# Minibinder variants against a Dyadobacter DUF86 protein

The starting design was a 71-residue minibinder that lay against a mostly helical face of its target, a DUF86 domain-containing protein from Dyadobacter. All structures and binding outcomes here were computed, not measured.

Target sequence: MKNNLGDPERLAHILEAIENIEMFLQNMDFAEFEISKLHLSATERQLEIIGEATASISSDTKLKFPEIEWQPIKRFRNIIAHEYFGVSTQILWGVVRKELPTLKLQIQNAIDHLNR

Starting design: MRVEFDLAGETMTIEELESYSGSSLGFALLILQAAYQQAVRTGDEELQRELEAAIERVQRRREEYWARRAQ

Predicted starting complex, target first:
């Protein structure tokens, strides 16, 4: 069983990575994102960090916050790590603009509860 | 759909991915798209058709989900 002593720090890494993506893509639209190797690479790296931190979160913490979709995020990281297939820029943009804001709120809530 | 496939060292079904909550459907799309690309490379035409249909269904559900939340 994994020790949960480091989970607050892992959650903070997830939050920081989401905030980095928001900063990188500030005032950017999909047309600009789609052709920017810099922003694509930076975004993919942050998404890998999110997935790696998620995989390291203990089962005890995952059970406390069932609203967070832990398995989909872990699977997402496995896909990103598999560079052979490439990742659709349109799907990446959708995840960043739709799914990540929800995850950010869920992660912040989890951090707040653990710091009580 | 109970169509089964392997991807990135894990066995999954289309039914499982379609069962993701609305806020996770973008992750399902990414997984389904990767599986589709793999099926194209391996020449599994039946799996390609099943995955293409699933992608359409999930994409439509995801668009509806987020459209409701934009209001």
């Amino acid at each position: 069983m994994k020790n949960n002593l480091g989970d607050p720090e892992r959650l903070a890494h997830i939050l920081e990575a989401i905030e980095n993506i928001e900063m990188f893509l500030q005032n950017m639209d999909f047309a600009e994102f789609e052709i920017s190797k810099l922003h694509l690479s930076a975004t993919e790296r942050q998404l890998e960090i999110i997935g790696e931190a998620t995989a390291s979160i203990s089962s005890d913490t995952k059970l406390k916050f069932p609203e967070i979709e832990w398995q989909p995020i872990k699977r997402f990281r496995n896909i990103i790590a598999h560079e052979y297939f490439g990742v659709s820029t349109q799907i990446l943009w959708g995840v960043v603009r739709k799914e990540l804001p929800t995850l950010k709120l869920q992660i912040q809530n989890a951090i707040d509860h653990l710091n009580r | 759909m109970r169509v089964e496939f392997d991807l990135a060292g894990e066995t999954m079904t289309i039914e499982e991915l379609e069962s993701y909550s609305g806020s996770s459907l973008g992750f399902a799309l990414l997984i389904l798209q990767a599986a589709y690309q793999q099926a194209v490379r391996t020449g599994d035409e039946e799996l390609q058709r099943e995955l293409e249909a699933a992608i359409e269904r999930v994409q439509r559900r995801r668009e509806e989900y987020w459209a409701r939340r934009a209001q």

The binder's helix 2 ran through the interface, with Phe27, Leu30 and Ala34 against a nonpolar patch that included target Phe76, Ile79, Ile91 and Val95. On one side, binder Glu10 and Glu16 formed salt bridges with target Arg75. On the other, Arg62 and Trp66 in helix 3 held target Glu99.

Each variant was made from the best design so far, called the working design, and compared with it. Residues belong to the binder unless labelled as the target's.

## 1. Glu16→Thr, Leu17→Tyr

Glu16→Thr with Leu17→Tyr was a predicted loss for binding. Both lay in helix 1. Thr16 gave up the salt bridge to target Arg75, while Tyr17 gained a hydrogen bond to it. A neutral hydrogen bond may have been a poor substitute for a charge pair.

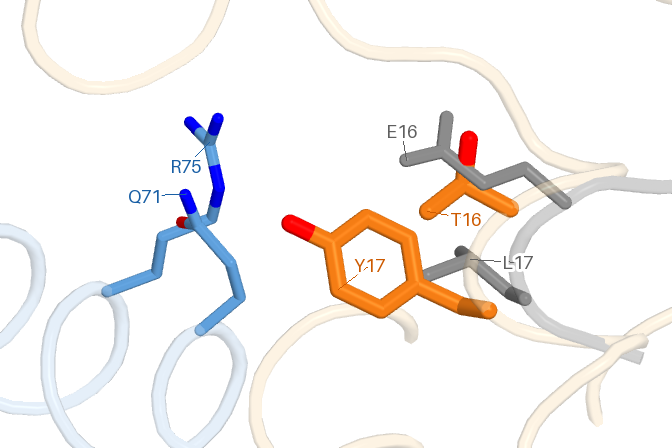
Glu16→Thr and Leu17→Tyr near target Gln71 and Arg75, with old side chains gray, new ones orange and target residues blue. Only one of the repeated predictions is pictured each time, with dashes for its possible hydrogen bonds; some don't hold up in repeat predictions, and the text doesn't count them.

## 2. Glu10→Val, Leu29→Trp, Arg41→Lys

Glu10→Val, Leu29→Trp and Arg41→Lys had a very unfavorable predicted effect on binding. The variant could not be placed reliably on the target. Valine could not keep the salt bridge from strand 2 to target Arg75, and tryptophan added bulk where Leu29 had met target Ile91. Arg41 had rested on target Phe85. Blame could not be assigned among them.

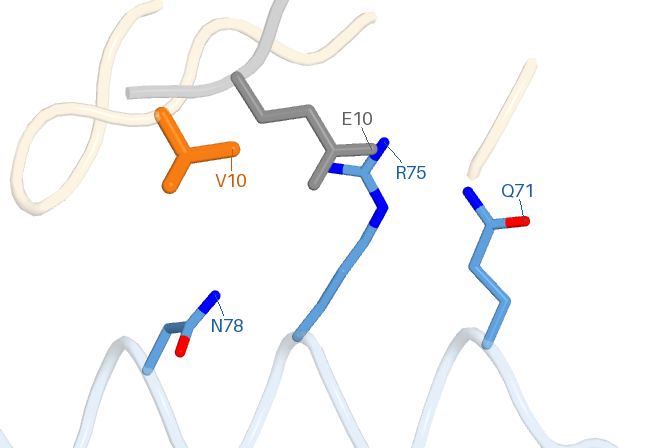
Glu10→Val with target Gln71, Arg75 and Asn78.

## 3. Leu7→Ile, Tyr20→Glu, Ser24→Val

Against Leu7→Ile, Tyr20→Glu and Ser24→Val, the working design remained the better predicted binder. Ile7 kept its contact with target Ile79, and Val24 added target Pro72 and Ile73. In the loop, Glu20 formed a salt bridge with target Arg75, but Glu10 lost its own. Glu20 also approached target Glu69, where repulsion may have contributed.

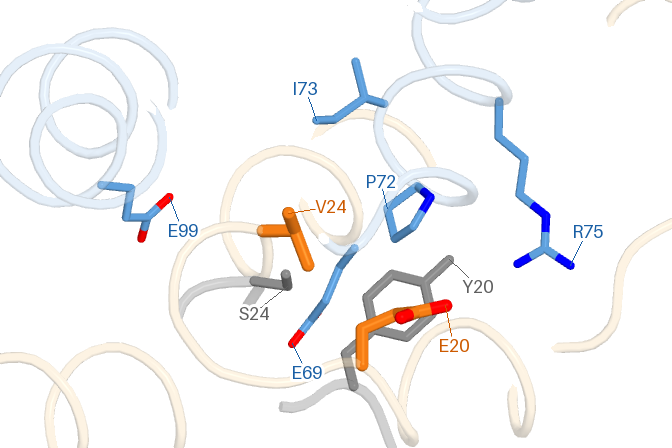
Tyr20→Glu and Ser24→Val with target Glu69, Pro72, Ile73 and Arg75.

## 4. Leu17→Arg, Leu30→Gln

The effect of Leu17→Arg and Leu30→Gln on predicted binding was a large reduction. No dependable binding arrangement emerged. Leu30 had nestled against target Phe76 and Ile91, a poor setting for a polar amide, and Leu17 had grazed target Arg75, which could repel another arginine. Either might explain the result.

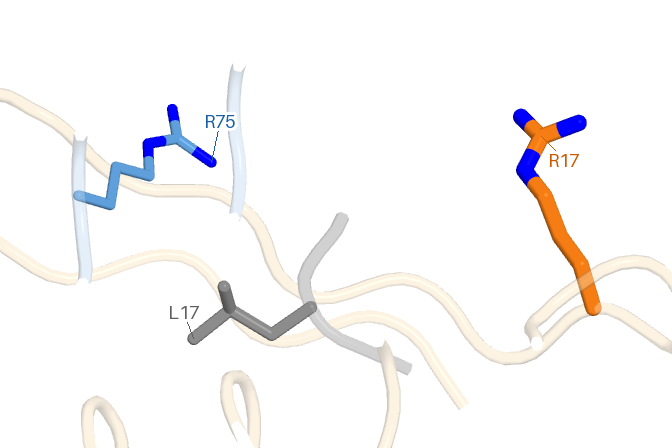
Leu17→Arg near target Arg75, with the variant overlaid on the earlier design's pose.

## 5. Phe27→Asn, Arg41→Lys

Introduced into this binder, Phe27→Asn and Arg41→Lys were about neutral for predicted binding. Phe27 had touched target Pro72, Ile73, Phe76, Val95 and Glu99, whereas Asn27 reached only Phe76. Lys41 let go of target Phe85. New hydrogen bonds from Arg62 to the target Ile91 backbone and from Tyr65 to target Thr102 may have compensated. The mutations were not kept.

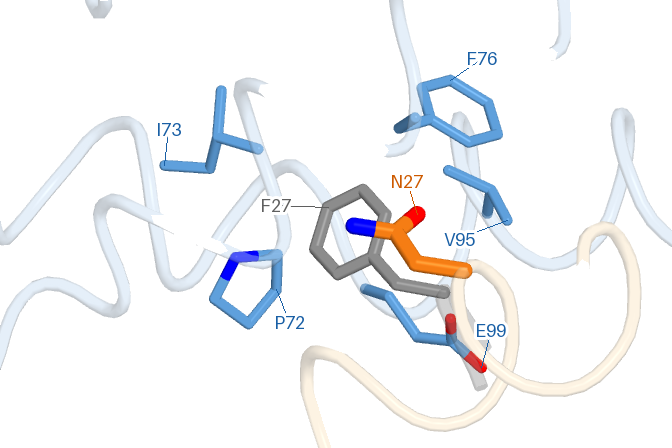
Phe27→Asn with target Pro72, Ile73, Phe76, Val95 and Glu99.

## 6. Tyr20→His, Leu25→Arg

Tyr20→His with Leu25→Arg came out as a predicted loss for binding. His20 stayed against target Pro72 but lacked the tyrosine's hydrogen bond to target Arg75, a possible cost. Arg25, in helix 2, only brushed target Glu99, as leucine had, so its charge earned no salt bridge.

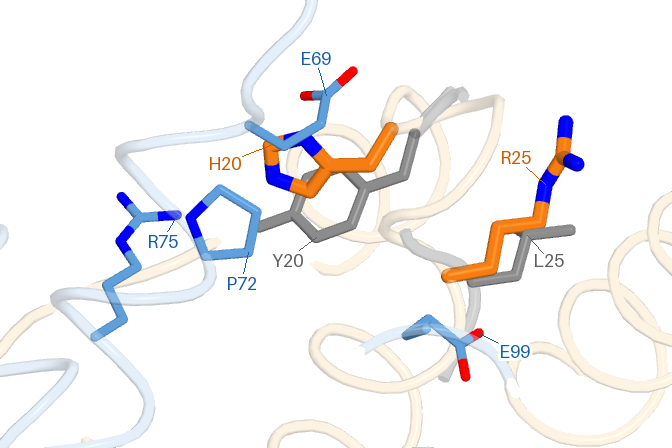
Tyr20→His and Leu25→Arg with target Glu69, Pro72, Arg75 and Glu99.

## 7. Phe27→Val, Gln38→Phe, Trp66→Gln

Phe27→Val, Gln38→Phe and Trp66→Gln had a roughly neutral predicted effect on binding. Val27 retained only target Pro72 and Phe76, and Phe38 found no lasting partner. Gln66 largely gave up the tryptophan's hold on target Lys98 and Glu99. The contacts did not explain why these losses were tolerated. The working design stayed unchanged.

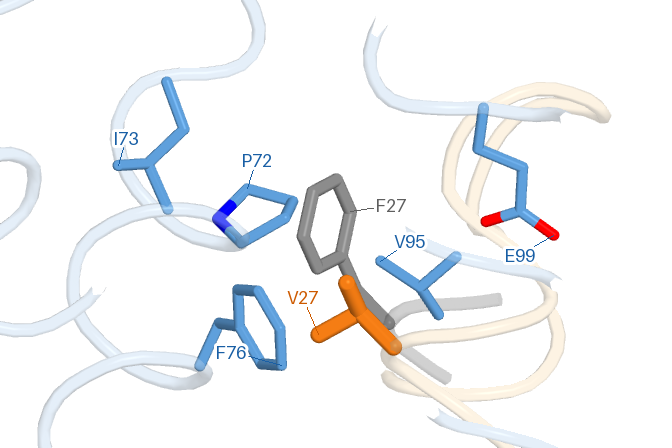
Phe27→Val with target Pro72, Ile73, Phe76, Val95 and Glu99.

## 8. Val3→Thr, Leu7→Val

With Val3→Thr and Leu7→Val, the variant was predicted to outperform the working design. Loop position 3 stayed clear of the target. In strand 1, Val7 still met target Ile79, and Ala8 now joined it. The shorter side chain, of a kind well suited to strands, may have allowed a closer fit. Both mutations were carried forward.

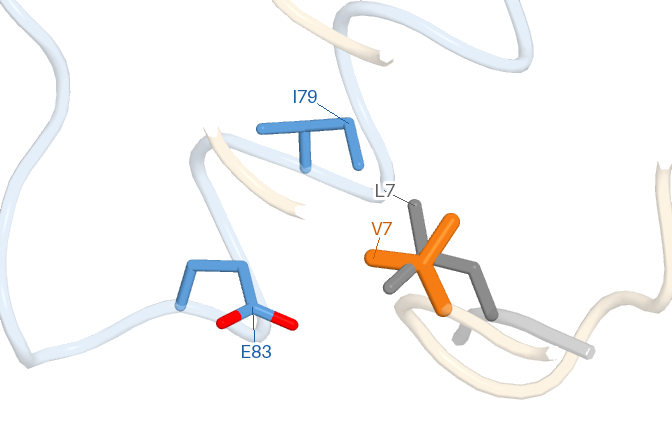
Leu7→Val with target Ile79 and Glu83.

## 9. Phe27→Met, Ala28→Asn, Gln33→Glu

Judged against the working design, Phe27→Met, Ala28→Asn and Gln33→Glu improved predicted binding. In helix 2, flexible Met27 kept target Ile73, Phe76 and Val95, while Asn28 took over the contact with target Pro72. Glu33 lay against target Ile91, as glutamine had.

Nearby, the backbones of Gly22 and Ser23 gained hydrogen bonds to target Glu69, although Ser21 lost one and Tyr20 lost its bond to target Arg75. The loop may have settled more favorably, but no single mutation could be credited. All three were kept.

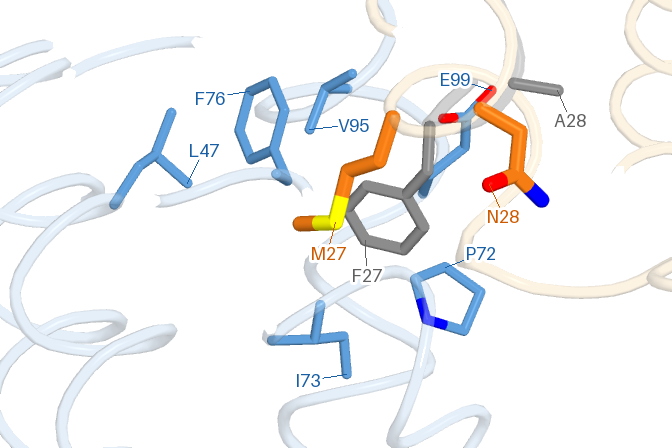
Phe27→Met and Ala28→Asn with target Pro72, Ile73, Phe76 and Val95.

## 10. Tyr20→Phe, Ile31→Arg

Introduced together, Tyr20→Phe and Ile31→Arg were a major setback for predicted binding. Phe20 kept the tyrosine's packing and added target Gln71. Ile31, in helix 2, had touched target Arg75 and Ile79, whereas Arg31 left Ile79 and placed a positive charge beside Arg75. That repulsion and the lost nonpolar contact seemed the likelier causes.

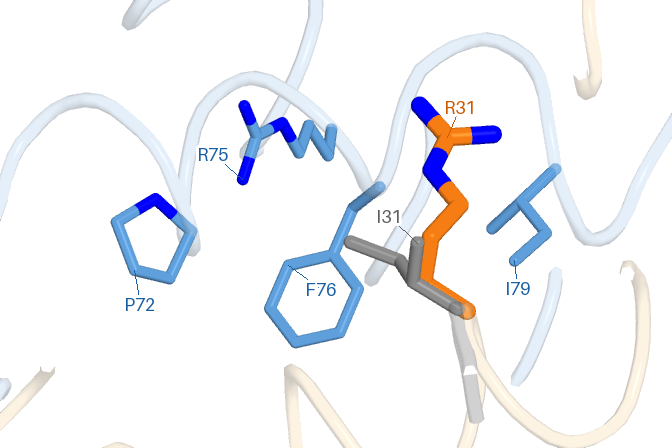
Ile31→Arg with target Pro72, Arg75, Phe76 and Ile79.

## 11. Leu29→Ile, Gln37→Asn

Leu29→Ile with Gln37→Asn was a predicted gain for binding. Ile29 preserved the contact with target Ile91. Farther along helix 2, Gln37 had only skimmed target Glu83, but the shorter Asn37 hydrogen-bonded to it. Leu30 also gained target Leu92, while Glu33 eased off target Ile91. The new bond and packing plausibly helped, and both mutations entered the working design.

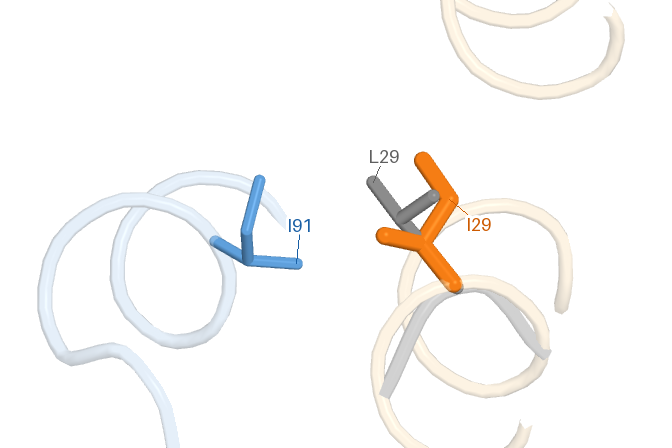
Leu29→Ile beside target Ile91.

## 12. Thr11→Arg, Ser23→Ala, Ser24→Met

Thr11→Arg, Ser23→Ala and Ser24→Met had an unfavorable predicted effect on binding. Arg11, in strand 2, made no stable target contact, and Ala23 kept the serine's contacts. At the start of helix 2, Met24 reached target Glu99 and Leu103 but lost the serine's side-chain hydrogen bond to target Glu69. Tyr20 and Ser21 also lost contacts with that glutamate, suggesting a loosened loop.

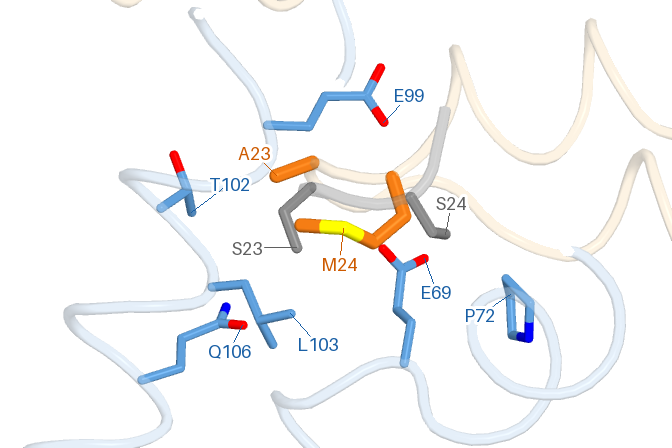
Ser23→Ala and Ser24→Met with target Glu69, Glu99, Thr102 and Leu103.

## 13. Glu10→Asp, Ile31→Ala, Glu33→Val

Against Glu10→Asp, Ile31→Ala and Glu33→Val, the working design was predicted to remain the better binder. Glu10 had bonded to target Gln71 and formed salt bridges with target Lys74 and Arg75. Asp10 traded these for a hydrogen bond to target Asn78, suggesting that reach mattered as well as charge. Ala31 still touched target Ile79, with less bulk, and position 33 remained peripheral.

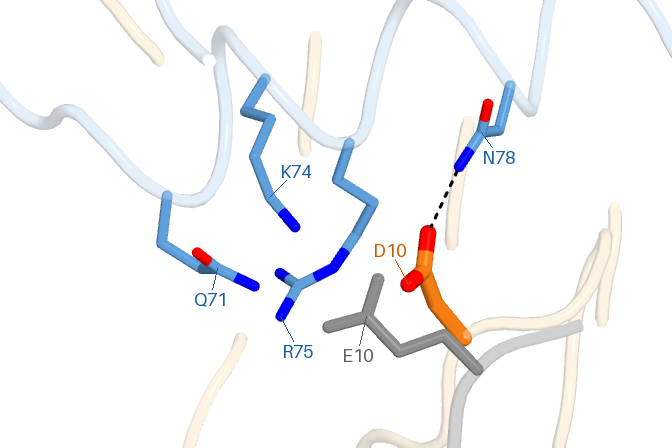
Glu10→Asp with target Gln71, Lys74, Arg75 and Asn78.

## 14. Ser23→Ala, Ser24→Met

The effect of Ser23→Ala and Ser24→Met on predicted binding was a reduction. The pair was therefore unfavorable even without Thr11→Arg. Ala23 again kept its contacts, while the Ser24 hydroxyl, the Ser21 backbone and the Tyr20 ring no longer held target Glu69. Methionine's extra packing apparently could not replace that network.

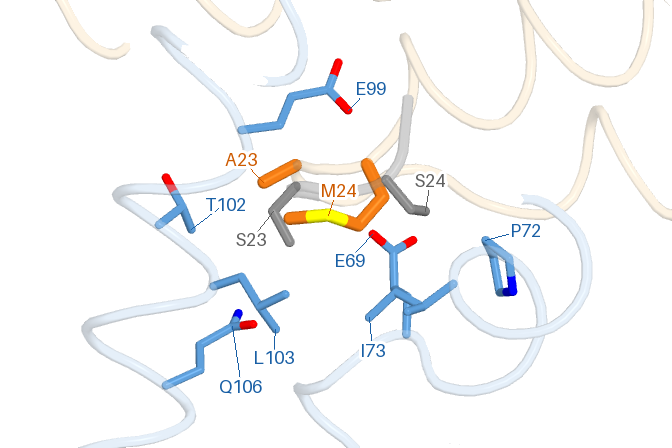
Ser23→Ala and Ser24→Met with target Glu69, Pro72, Glu99 and Leu103.

## 15. Asn28→Asp, Arg62→Leu

Introduced into this binder, Asn28→Asp and Arg62→Leu were a severe setback for predicted binding. Arg62 had anchored helix 3 through a salt bridge to target Glu99 and a hydrogen bond to the target Ile91 backbone. Leucine could make neither, which was probably the larger cost. Asp28 also withdrew from target Pro72, and Gly22 and Ser23 lost their bonds to target Glu69.

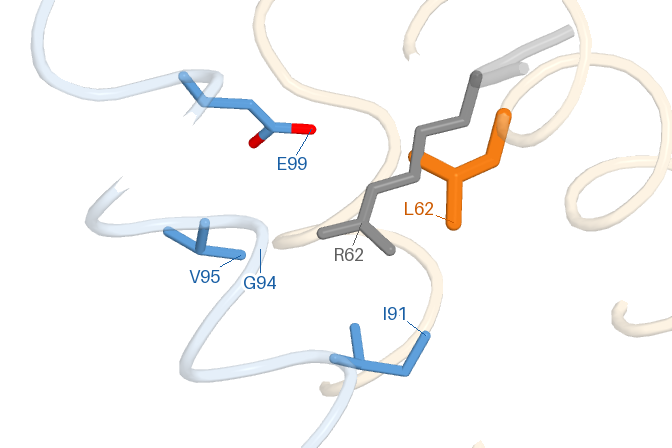
Arg62→Leu with target Ile91, Gly94, Val95 and Glu99.

## 16. Met27→Phe, Asn28→Leu, Arg62→Ser

Met27→Phe, Asn28→Leu and Arg62→Ser amounted to a large predicted loss for binding. Phe27 kept the methionine's partners and added target Leu47, and Leu28 stayed on target Pro72. Ser62, however, no longer engaged the target. With packing preserved at the other two positions, the missing arginine was the leading suspect.

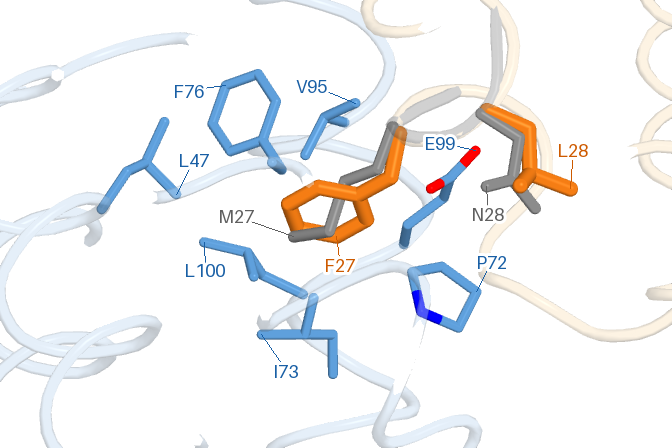
Met27→Phe and Asn28→Leu with target Leu47, Pro72, Ile73, Phe76 and Val95.

## 17. Ile31→Phe, Arg62→Lys

Ile31→Phe and Arg62→Lys had a strongly unfavorable predicted effect on binding. Lys62 kept the charge but made neither the salt bridge nor the backbone hydrogen bond, suggesting a need for arginine's longer, forked side chain. Phe31 spread from target Ile79 onto target Pro72 and Arg75, while Leu30 lost target Phe76, so crowding may also have contributed.

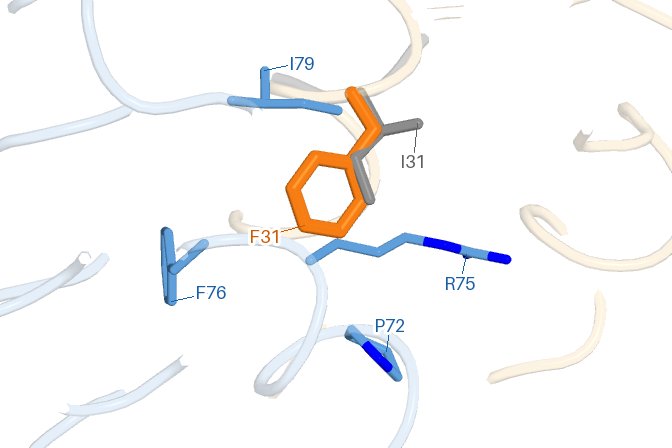
Ile31→Phe with target Pro72, Arg75, Phe76 and Ile79.

## The resulting design

The best design overall was variant 11, which combined Val3→Thr, Leu7→Val, Phe27→Met, Ala28→Asn, Leu29→Ile, Gln33→Glu and Gln37→Asn. It was predicted to bind far better than the starting design, with a confidently modelled interface.

Final sequence: MRTEFDVAGETMTIEELESYSGSSLGMNILILEAAYNQAVRTGDEELQRELEAAIERVQRRREEYWARRAQ

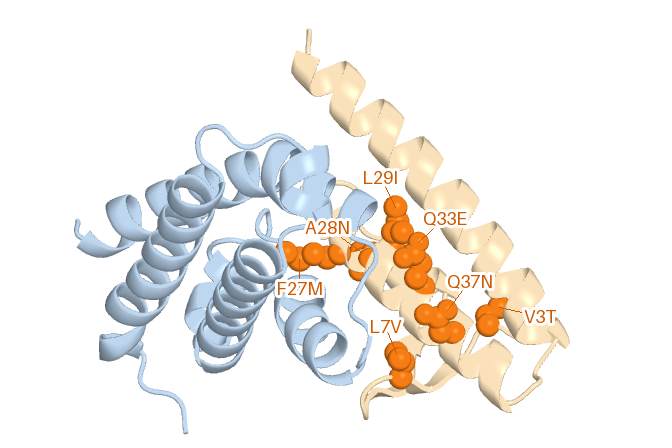
The final complex, with the target pale blue, the binder pale orange and side chains that differ from the start shown as orange spheres.

## What the target wants from a binder

The predictions favored a nonpolar center flanked by well-matched polar contacts, though mutations always came in groups, so preferences at single positions remained inferences.

In the center, they favored moderately sized side chains: Val7 and Ile31 on target Ile79, Ile29 on target Ile91, and Leu30 on target Phe76, Ile91 and Leu92. Position 27 was more forgiving, with methionine in the best design and smaller residues tolerated.

Around it, they favored Arg62 for target Glu99 and the Ile91 backbone, and full-length glutamates at 10 and 16 for target Arg75, with Glu10 also reaching target Lys74. Tyr20, the backbone of residues 21 to 24 and the Ser24 hydroxyl held target Glu69, while Asn37 suited target Glu83.

The predictions argued against replacing Arg62, even with lysine, shortening or neutralizing those glutamates, making position 30 polar, or exchanging Ser24 for a nonpolar residue. They also disfavored an added positive charge beside target Arg75 or a negative one beside target Glu69.